# Designing a minibinder against a BC1872 family protein

The target is a BC1872 family protein from Paraliobacillus ryukyuensis. Every structure here is a computed model, and every verdict on binding is a prediction drawn from such a model, not a measurement.

Target sequence: MNQREIDRLVATEILGFTEHKSEVGTTAFLIDEPNDRTYFFLGDDREFSPSERIEDAWTVVDKLQEMKYQVQISTHGGTYEVECARYEDVCYFSQEERTVQLAICKIALEVAGFEESE
Starting binder sequence: MKRFKRIRFRKGGYEYYIILLPLGDDGDDIDLLVLARVRPDRMTASAYLIRGDDVRLLQEFVFPVDANNRRQIRRAIREVFRRVNEYLESN

Co-folded model of the target and the binder:
């Protein structure tokens, strides 16, 4: 799964954004209707990029906290580890990536039921 | 609210995980403790329920893993918690 697909899935499956694709070309928009905000989303020109921009990734952390997850972020040996757990259903997830943004996105996708591939 | 904790360390050529997950709100004294040891070809784990001074073994696990594959280790640990949750819901 590439970073564009990760950003798209995080937006739609975690944050509840609506995706609108152009009938022409590969132009897309991500729409956060409750907050009256629309993002341009095409290839490397992604206004919403939680896998790359820390501000966008932090909206994902905020959402996980709203879902009652405790989130912990740590560094070790040039990588970032992100863990989350929730006591109500006794669950624990962890991810380790070279950037904290990617680790945050991947753990959120795990919470949403998307599996890592080898 | 109490925070979960994870300690990861190496000793004697093996990798160890200690994970403490509080199971109640502030004031509740109930914790789940998971202890795991990763060998070259498998992970063993034990799950304990701690209520105040009382410690009870809930379950023991063995998962085939490649110790050099962090994804397999993470999946095995996640599966420990999933199975413990099922056990706790049934009891």
């Amino acid at each position: 799964m590439n970073q564009r697909e990760i950003d798209r899935l995080v937006a739609t499956e975690i944050l509840g954004f609506t995706e609108h694709k152009s009938e022409v070309g590969t132009t897309a928009f991500l729409i956060d209707e409750p907050n009256d905000r629309t993002y341009f989303f095409l290839g490397d020109d992604r206004e919403f990029s939680p896998s790359e921009r820390i501000e966008d990734a932090w909206t994902v952390v905020d959402k996980l906290q709203e879902m009652k997850y405790q989130v912990q972020i740590s560094t070790h040996g040039g990588t970032y580890e992100v863990e989350c757990a929730r006591y109500e259903d006794v669950c624990y997830f962890s991810q380790e990536e070279r950037t904290v943004q990617l680790a945050i996105c991947k753990i959120a996708l795990e919470v949403a039921g998307f599996e890592e591939s080898e | 609210m109490k925070r979960f904790k994870r300690i990861r360390f190496r000793k004697g050529g093996y990798e160890y995980y200690i994970i403490l997950l509080p199971l109640g709100d502030d004031g509740d004294d109930i914790d789940l403790l998971v202890l795991a040891r990763v060998r070259p070809d498998r992970m063993t784990a034990s799950a304990y329920l701690i209520r105040g001074d009382d410690v009870r073994l809930l379950q023991e696990f063995v998962f085939p893993v490649d110790a050099n594959n962090r994804r397999q280790i993470r999946r095995a640990i996640r599966e420990v918690f999933r199975r413990v949750n099922e056990y706790l819901e049934s009891n």

## The loops beside Tyr87 and Gln70

Problem: Round 1 tries p.Asp25Met. Asp25 sits in a binder loop, where its side chain hydrogen-bonds to the target's Tyr87. Is the edit likely to be harmful to binding?

Solution: No, it is predicted to be roughly neutral. Only edits predicted to improve binding are carried forward, so the working design stands. Met25 packs against Tyr87 instead, and the binder's Arg74 trades its salt bridge with target Glu116 for one with Glu96. One kind of contact probably makes up for the other.

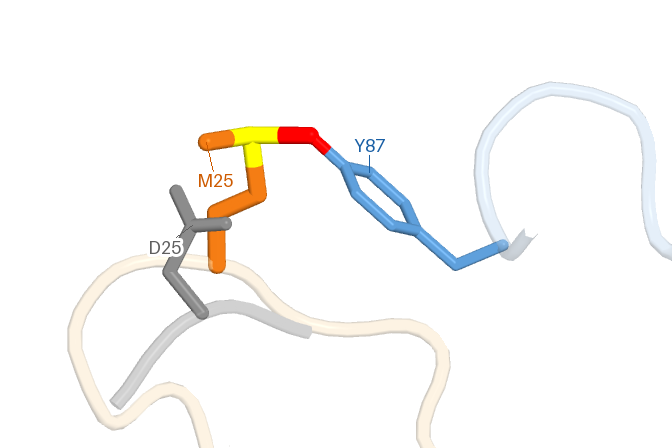
p.Asp25Met beside the target's Tyr87, with the old side chain in gray, the new one in orange and the target in blue. Each close-up shows one of several predicted models, with close polar atoms joined by dashes; the text goes by what most predictions agree on, which may be fewer bonds.

Problem: Round 2 tries p.Lys2Met, near the start of the binder. Lys2 reaches the target's Gln70 through a backbone hydrogen bond, not through its side chain. Would you sort the edit as a stronger binder, a weaker binder or no change?

Solution: No change, by prediction, and the edit is not kept. The backbone bond to Gln70 is still there. That fits a contact that doesn't depend directly on the side chain.

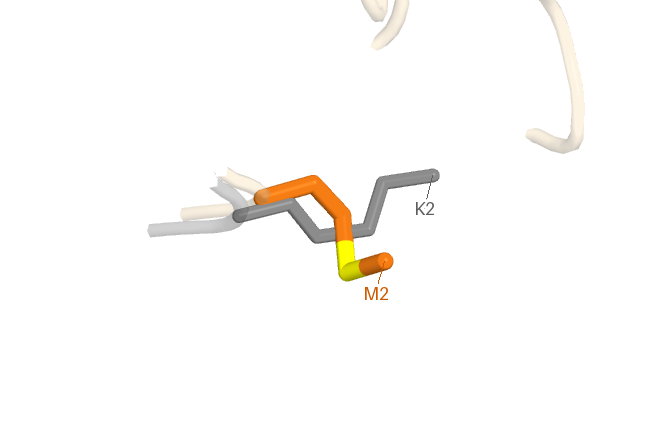
p.Lys2Met, with no target residue close enough to be drawn.

## Val90 and the acidic residues around it

Problem: Round 3 tries p.Leu21Val. Leu21 lies on the binder's second strand and packs against the target's Val90. Tag the variant: better, worse or tie?

Solution: Worse, and by a wide margin in the prediction, so the working design is unchanged. The model can't place Val21 with confidence. Valine is as greasy as leucine but shorter, so it may fill the space beside Val90 less well.

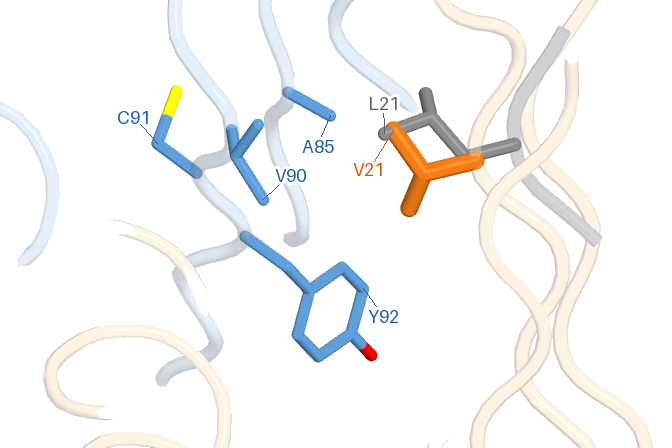
p.Leu21Val near the target's Ala85, Val90, Cys91 and Tyr92.

Problem: Round 4 tries p.Arg78Leu, on the binder's helix. Arg78 does two jobs: it packs on the target's Phe93 and forms salt bridges with Glu110 and Glu115. Is losing the charge harmful or helpful to the complex?

Solution: Harmful, the model predicts, and the edit is dropped. Leu78 still packs on Phe93, but both salt bridges are gone. An uncharged side chain can't replace them, which probably explains the loss.

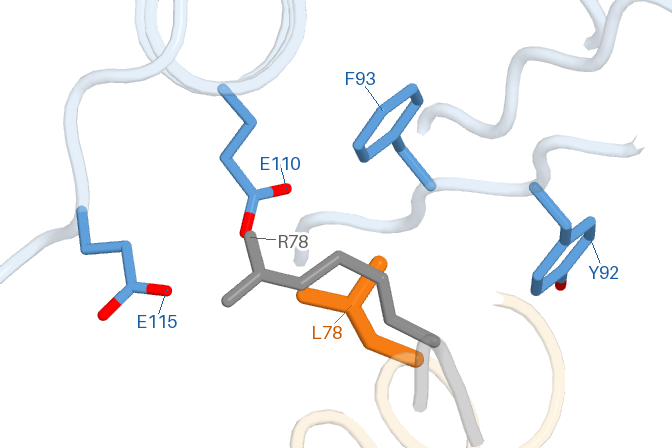
p.Arg78Leu near the target's Tyr92, Phe93, Glu110 and Glu115.

Problem: Round 5 pairs p.Leu23Met + p.Arg74Glu. Leu23, in a loop, packs on the target's Val90. Arg74, on the helix, packs on Ser94, hydrogen-bonds to its backbone and forms a salt bridge with Glu116. Would the pair be a step backward?

Solution: Yes, predicted binding worsens, and neither edit is kept. Met23 still packs on Val90, and the binder's Arg8 gains a hydrogen bond to target His76. Glu74, however, now sits near the target's Glu81 and Glu96. Repulsion between like charges is a plausible cause, though the round doesn't isolate it.

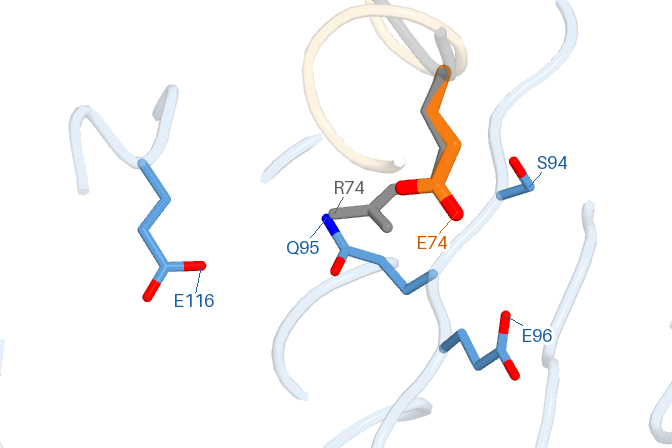
p.Arg74Glu near the target's Ser94, Gln95, Glu96 and Glu116.

Problem: Round 6 pairs p.Arg3Thr + p.Arg8His. Arg3 makes only slight contact with the target's Gln70 and Gln72, while Arg8, on the first strand, forms a salt bridge with Glu81. Is the pair likely to be harmful?

Solution: No, likely neutral by prediction, so the working design stays put. Thr3 packs on Gln70, while His8 has no steady partner on the target. The salt bridge to Glu81 may matter little, or the new contact at position 3 may offset its loss.

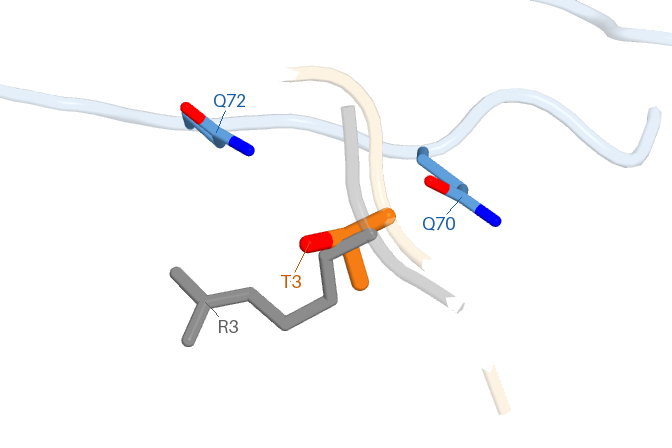
p.Arg3Thr near the target's Gln70 and Gln72.

## The helix over Tyr92

Problem: Round 7 pairs p.Ile19Leu + p.Phe81Ile. Ile19, on the second strand, and Phe81, on the helix, both pack on the target's Tyr92. Stronger binder, weaker binder or no change?

Solution: Weaker, and heavily so in the prediction; neither edit is carried forward. The model has no reliable position for either new side chain. Both changes reshape the greasy surface facing Tyr92, but the pair can't show which one matters more.

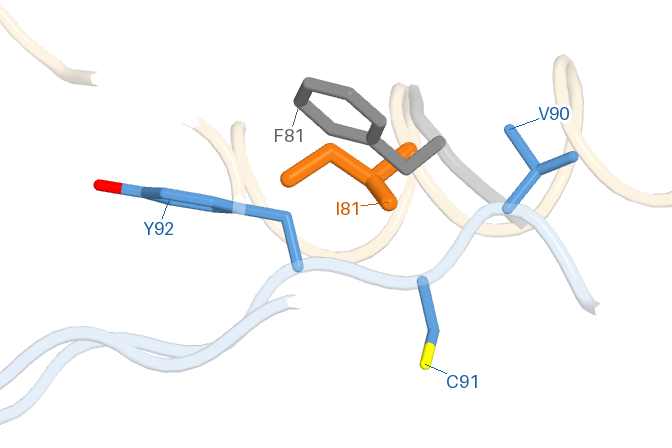
p.Phe81Ile laid onto the earlier design's pose, near the target's Val90, Cys91 and Tyr92.

Problem: Round 8 pairs p.Arg71Asn + p.Phe81Lys, both on the helix. Arg71 packs on the target's Glu116 and Glu118 and hydrogen-bonds to the backbone of Ser117. Phe81 packs on Tyr92. Better, worse or tie?

Solution: Worse, again by a large predicted margin, and the working design remains. Neither replacement is placed with confidence. Lysine puts a charge where a greasy ring was, a likely problem, but the shorter, neutral Asn71 may share the blame.

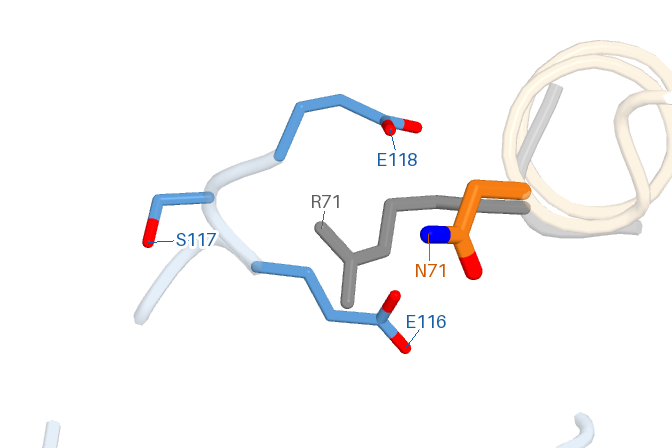
p.Arg71Asn laid onto the earlier design's pose, near the target's Glu116, Ser117 and Glu118.

Problem: Round 9 tries p.Phe81Tyr alone. It keeps the aromatic ring that packs on the target's Tyr92 and adds one hydroxyl group. Is that harmful or helpful to the complex?

Solution: Harmful, and strongly so by prediction, so Phe81 stays. The model can't settle Tyr81 in place. The added polar group may be poorly tolerated in a spot that relies on greasy packing.

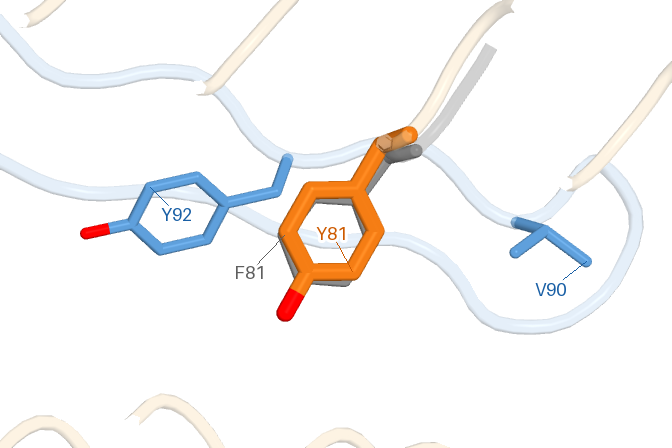
p.Phe81Tyr near the target's Val90 and Tyr92.

## Along the helix, from Phe93 to Asp89

Problem: Round 10 pairs p.Met1Ile + p.Arg78Asn. Met1 packs on the target's Tyr87. Arg78 packs on Phe93 and forms salt bridges with Glu110 and Glu115. Would the pair be a step backward?

Solution: Yes, the predicted binding is worse, and both edits are dropped. Ile1 loses steady contact with the target. Asn78 keeps its packing on Phe93 and hydrogen-bonds to Glu110, but being neutral it can't form a salt bridge. Either change could contribute.

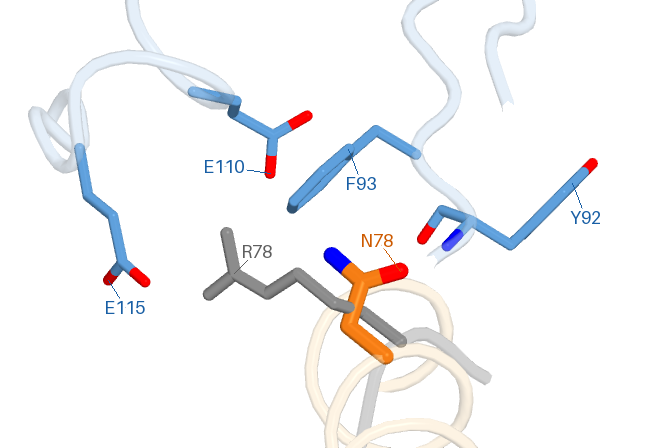
p.Arg78Asn near the target's Tyr92, Phe93, Glu110 and Glu115.

Problem: Round 11 tries p.Asn85Leu, near the end of the helix. Asn85 packs on the target's Asp89 and Val90, and its side chain hydrogen-bonds to the backbone of Asp89. Is the edit likely to be harmful?

Solution: Yes, the model predicts a large loss, so Asn85 stays. Leu85 packs on the same two residues, but the hydrogen bond is gone. Leucine's side chain can't make one, and that is the likeliest reason.

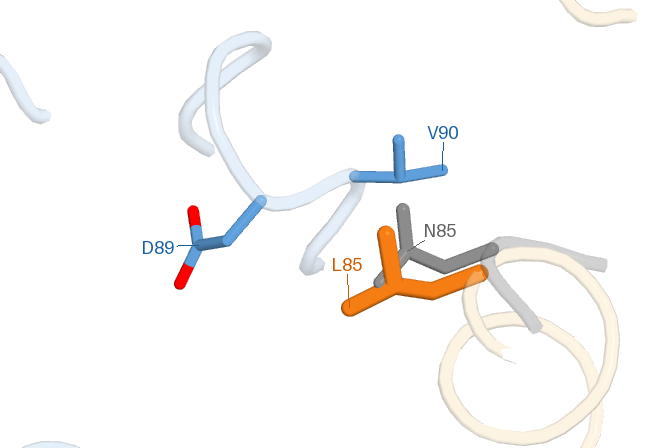
p.Asn85Leu near the target's Asp89 and Val90.

Problem: Round 12 pairs p.Arg74Pro + p.Ile77Glu on the helix. Arg74 contacts the target's Ser94 and forms a salt bridge with Glu116, while Ile77 packs on Tyr92. Which bin: stronger, weaker or no change?

Solution: Weaker, by a large predicted margin, and the pair is rejected. Neither new residue is placed reliably. Proline tends to disrupt helices, and glutamate puts a charge in a greasy contact, so either edit could be to blame.

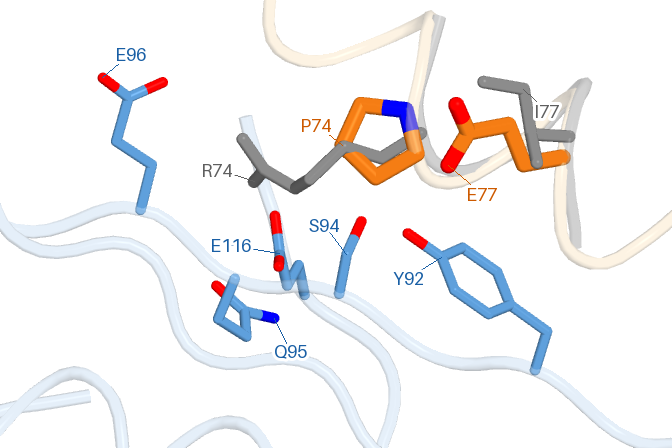
p.Arg74Pro + p.Ile77Glu laid onto the earlier design's pose, near the target's Tyr92, Ser94, Gln95, Glu96 and Glu116.

## Phe4, Arg78 and Phe81

Problem: Round 13 tries p.Phe4Thr. Phe4's backbone hydrogen-bonds to the target's Gln70 and Gln72, and its ring packs across Gln70, Gln72, Glu83, Cys84, Ala85 and Tyr92. Better, worse or tie?

Solution: Worse, the model predicts, so Phe4 stays. The backbone bonds survive, but Thr4 packs only on Ala85 and Tyr92. Binder residues Arg8, Arg75 and Arg78 pick up contacts with His76, Glu115 and Glu110, while Arg74 loses its salt bridge with Glu116. The small threonine probably covers too little surface.

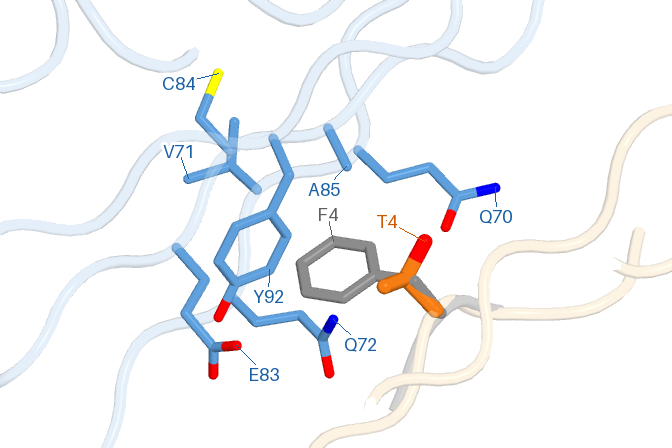
p.Phe4Thr near the target's Gln70, Val71, Gln72, Glu83, Cys84, Ala85 and Tyr92.

Problem: Round 14 pairs p.Leu23Val + p.Arg78Phe. Leu23 packs on the target's Val90, and Arg78 combines packing on Phe93 with salt bridges to Glu110 and Glu115. Harmful or helpful?

Solution: Harmful, with a large predicted drop, and neither edit is kept. Val23 still touches Val90, Phe78 still packs on Phe93, and Lys2 adds a backbone hydrogen bond to Tyr87. The salt bridges are lost, a probable cost, though the shorter Val23 may add to it.

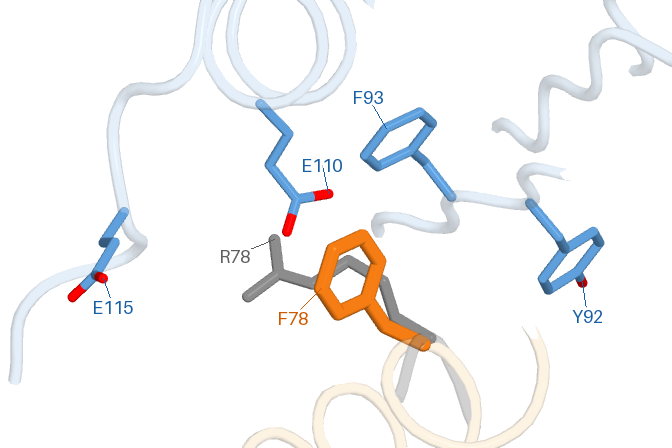
p.Arg78Phe near the target's Tyr92, Phe93, Glu110 and Glu115.

Problem: Round 15 tries p.Phe81Ile on its own, replacing the ring that packs on the target's Tyr92. Would this be a step backward?

Solution: Yes, predicted binding worsens, and the edit is dropped. Ile81 itself packs on Val90, Cys91 and Tyr92, but Ile19 loses its contact with Tyr92 and Asn85 its packing on Asp89. Isoleucine lacks the flat ring, and the neighboring contacts may suffer for it.

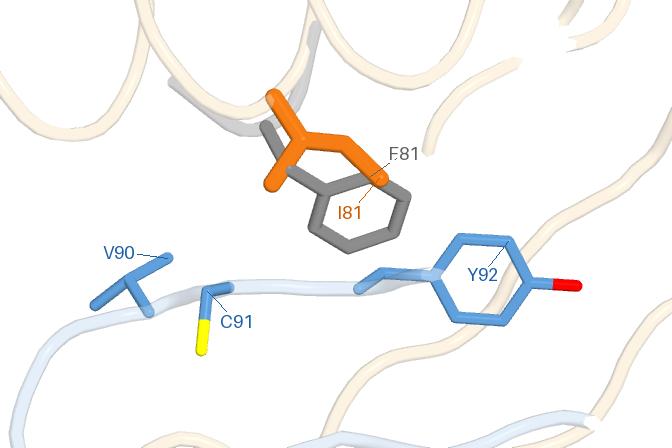
p.Phe81Ile near the target's Val90, Cys91 and Tyr92.

## The first strand, its leading loop and Arg74

Problem: Round 16 pairs p.Lys2Pro + p.Arg8Lys. Lys2 offers the target's Gln70 a backbone hydrogen bond, and Arg8 forms a salt bridge with Glu81. Is the pair likely to be harmful?

Solution: No, it is predicted to be beneficial, and both edits join the working design. Pro2 bonds through its backbone to Gln70 and also Tyr87, and Arg74 now packs on Gln95. Lys8 keeps only slight contact with Glu81. The added backbone bond may help, but the two edits aren't separated.

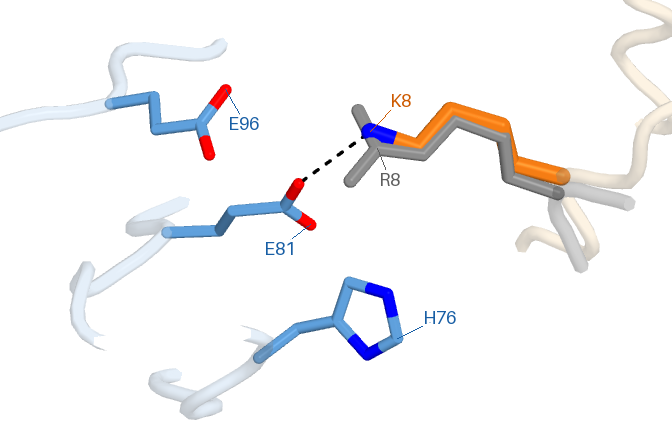
p.Arg8Lys near the target's His76, Glu81 and Glu96.

Problem: Round 17 builds on that design with p.Met1Arg. Met1 packs on the target's Tyr87. Stronger binder, weaker binder or no change?

Solution: Weaker, by prediction, so Met1 stays. Arg1 packs on Tyr87 too, so the contacts don't explain the drop.

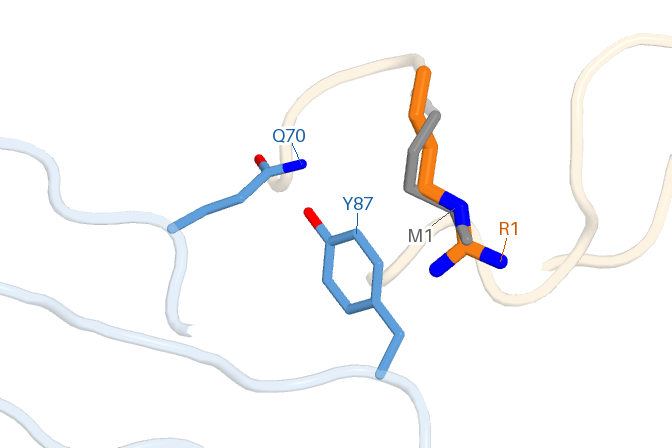
p.Met1Arg near the target's Gln70 and Tyr87.

Problem: Round 18 tries p.Lys11Leu, on the first strand. Lys11 has no steady contact with the target. Better, worse or tie?

Solution: Better, the model predicts, and Leu11 is carried forward. It doesn't touch the target steadily either. Elsewhere, Arg71 gains a hydrogen bond to the backbone of Glu116 and Arg74 loses its packing on Gln95. These shifts don't clearly account for the gain.

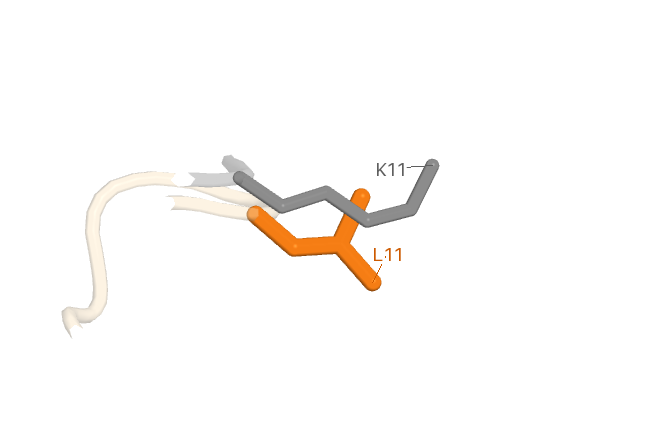
p.Lys11Leu, with no target residue close enough to be drawn.

Problem: Round 19 pairs p.Arg74Ile + p.Leu88Val on the helix. In the working design, Arg74 packs on the target's Ser94, and Leu88 makes only slight contact with Val90. Harmful or helpful?

Solution: Harmful, with a large predicted loss, so both original residues stay. The model can't place either replacement with confidence. Isoleucine gives up arginine's charge in an acidic neighborhood, which may matter, but Val88 can't be ruled out.

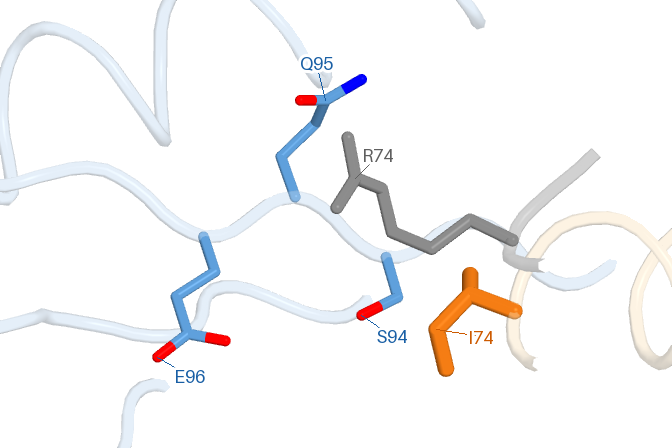
p.Arg74Ile near the target's Ser94, Gln95 and Glu96.

The best design overall is therefore the start plus p.Lys2Pro + p.Arg8Lys + p.Lys11Leu, predicted to bind far better than the starting design.

Final binder sequence: MPRFKRIKFRLGGYEYYIILLPLGDDGDDIDLLVLARVRPDRMTASAYLIRGDDVRLLQEFVFPVDANNRRQIRRAIREVFRRVNEYLESN

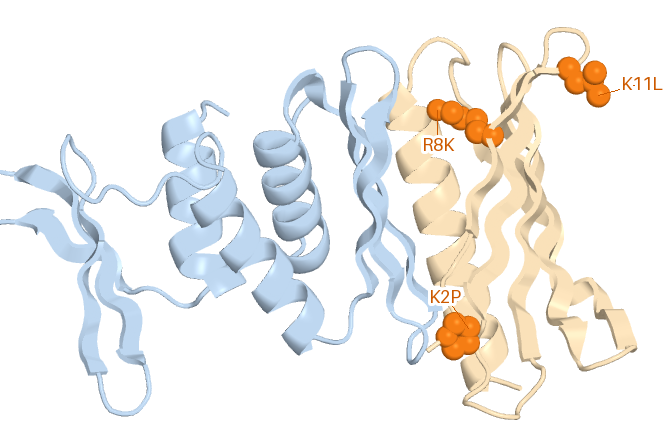
The whole final complex, with the target in pale blue, the binder in pale orange and the changed side chains as orange spheres.

## What this target wants from a binder

The predictions favor a greasy center ringed by positive charge. Over the target's Tyr92 and Val90, the binder does best with Phe81 and Leu21. At position 81, tyrosine and isoleucine each fail alone, and lysine fails in a pair. Phe4 earns its place through broad packing that threonine can't match. Ile19 and Ile77 face Tyr92 too, but were only changed alongside other edits.

Around that center, the target's Glu110 and Glu115 favor an arginine at position 78. Leucine is worse there alone, and asparagine and phenylalanine are worse in pairs. Arg74 looks valuable near Glu96 and Glu116, since glutamate, proline and isoleucine all lose there, though always with a partner edit. Asn85 should keep a side chain that can hydrogen-bond to the backbone of Asp89.

The leading loop is more forgiving at position 2, where methionine is neutral and proline belongs to a winning pair. Position 8 appears to tolerate histidine or lysine, again judging only from pairs. What to avoid is acidic side chains facing the target's glutamates, charge or extra polarity against Tyr92, and trimming the large greasy residues.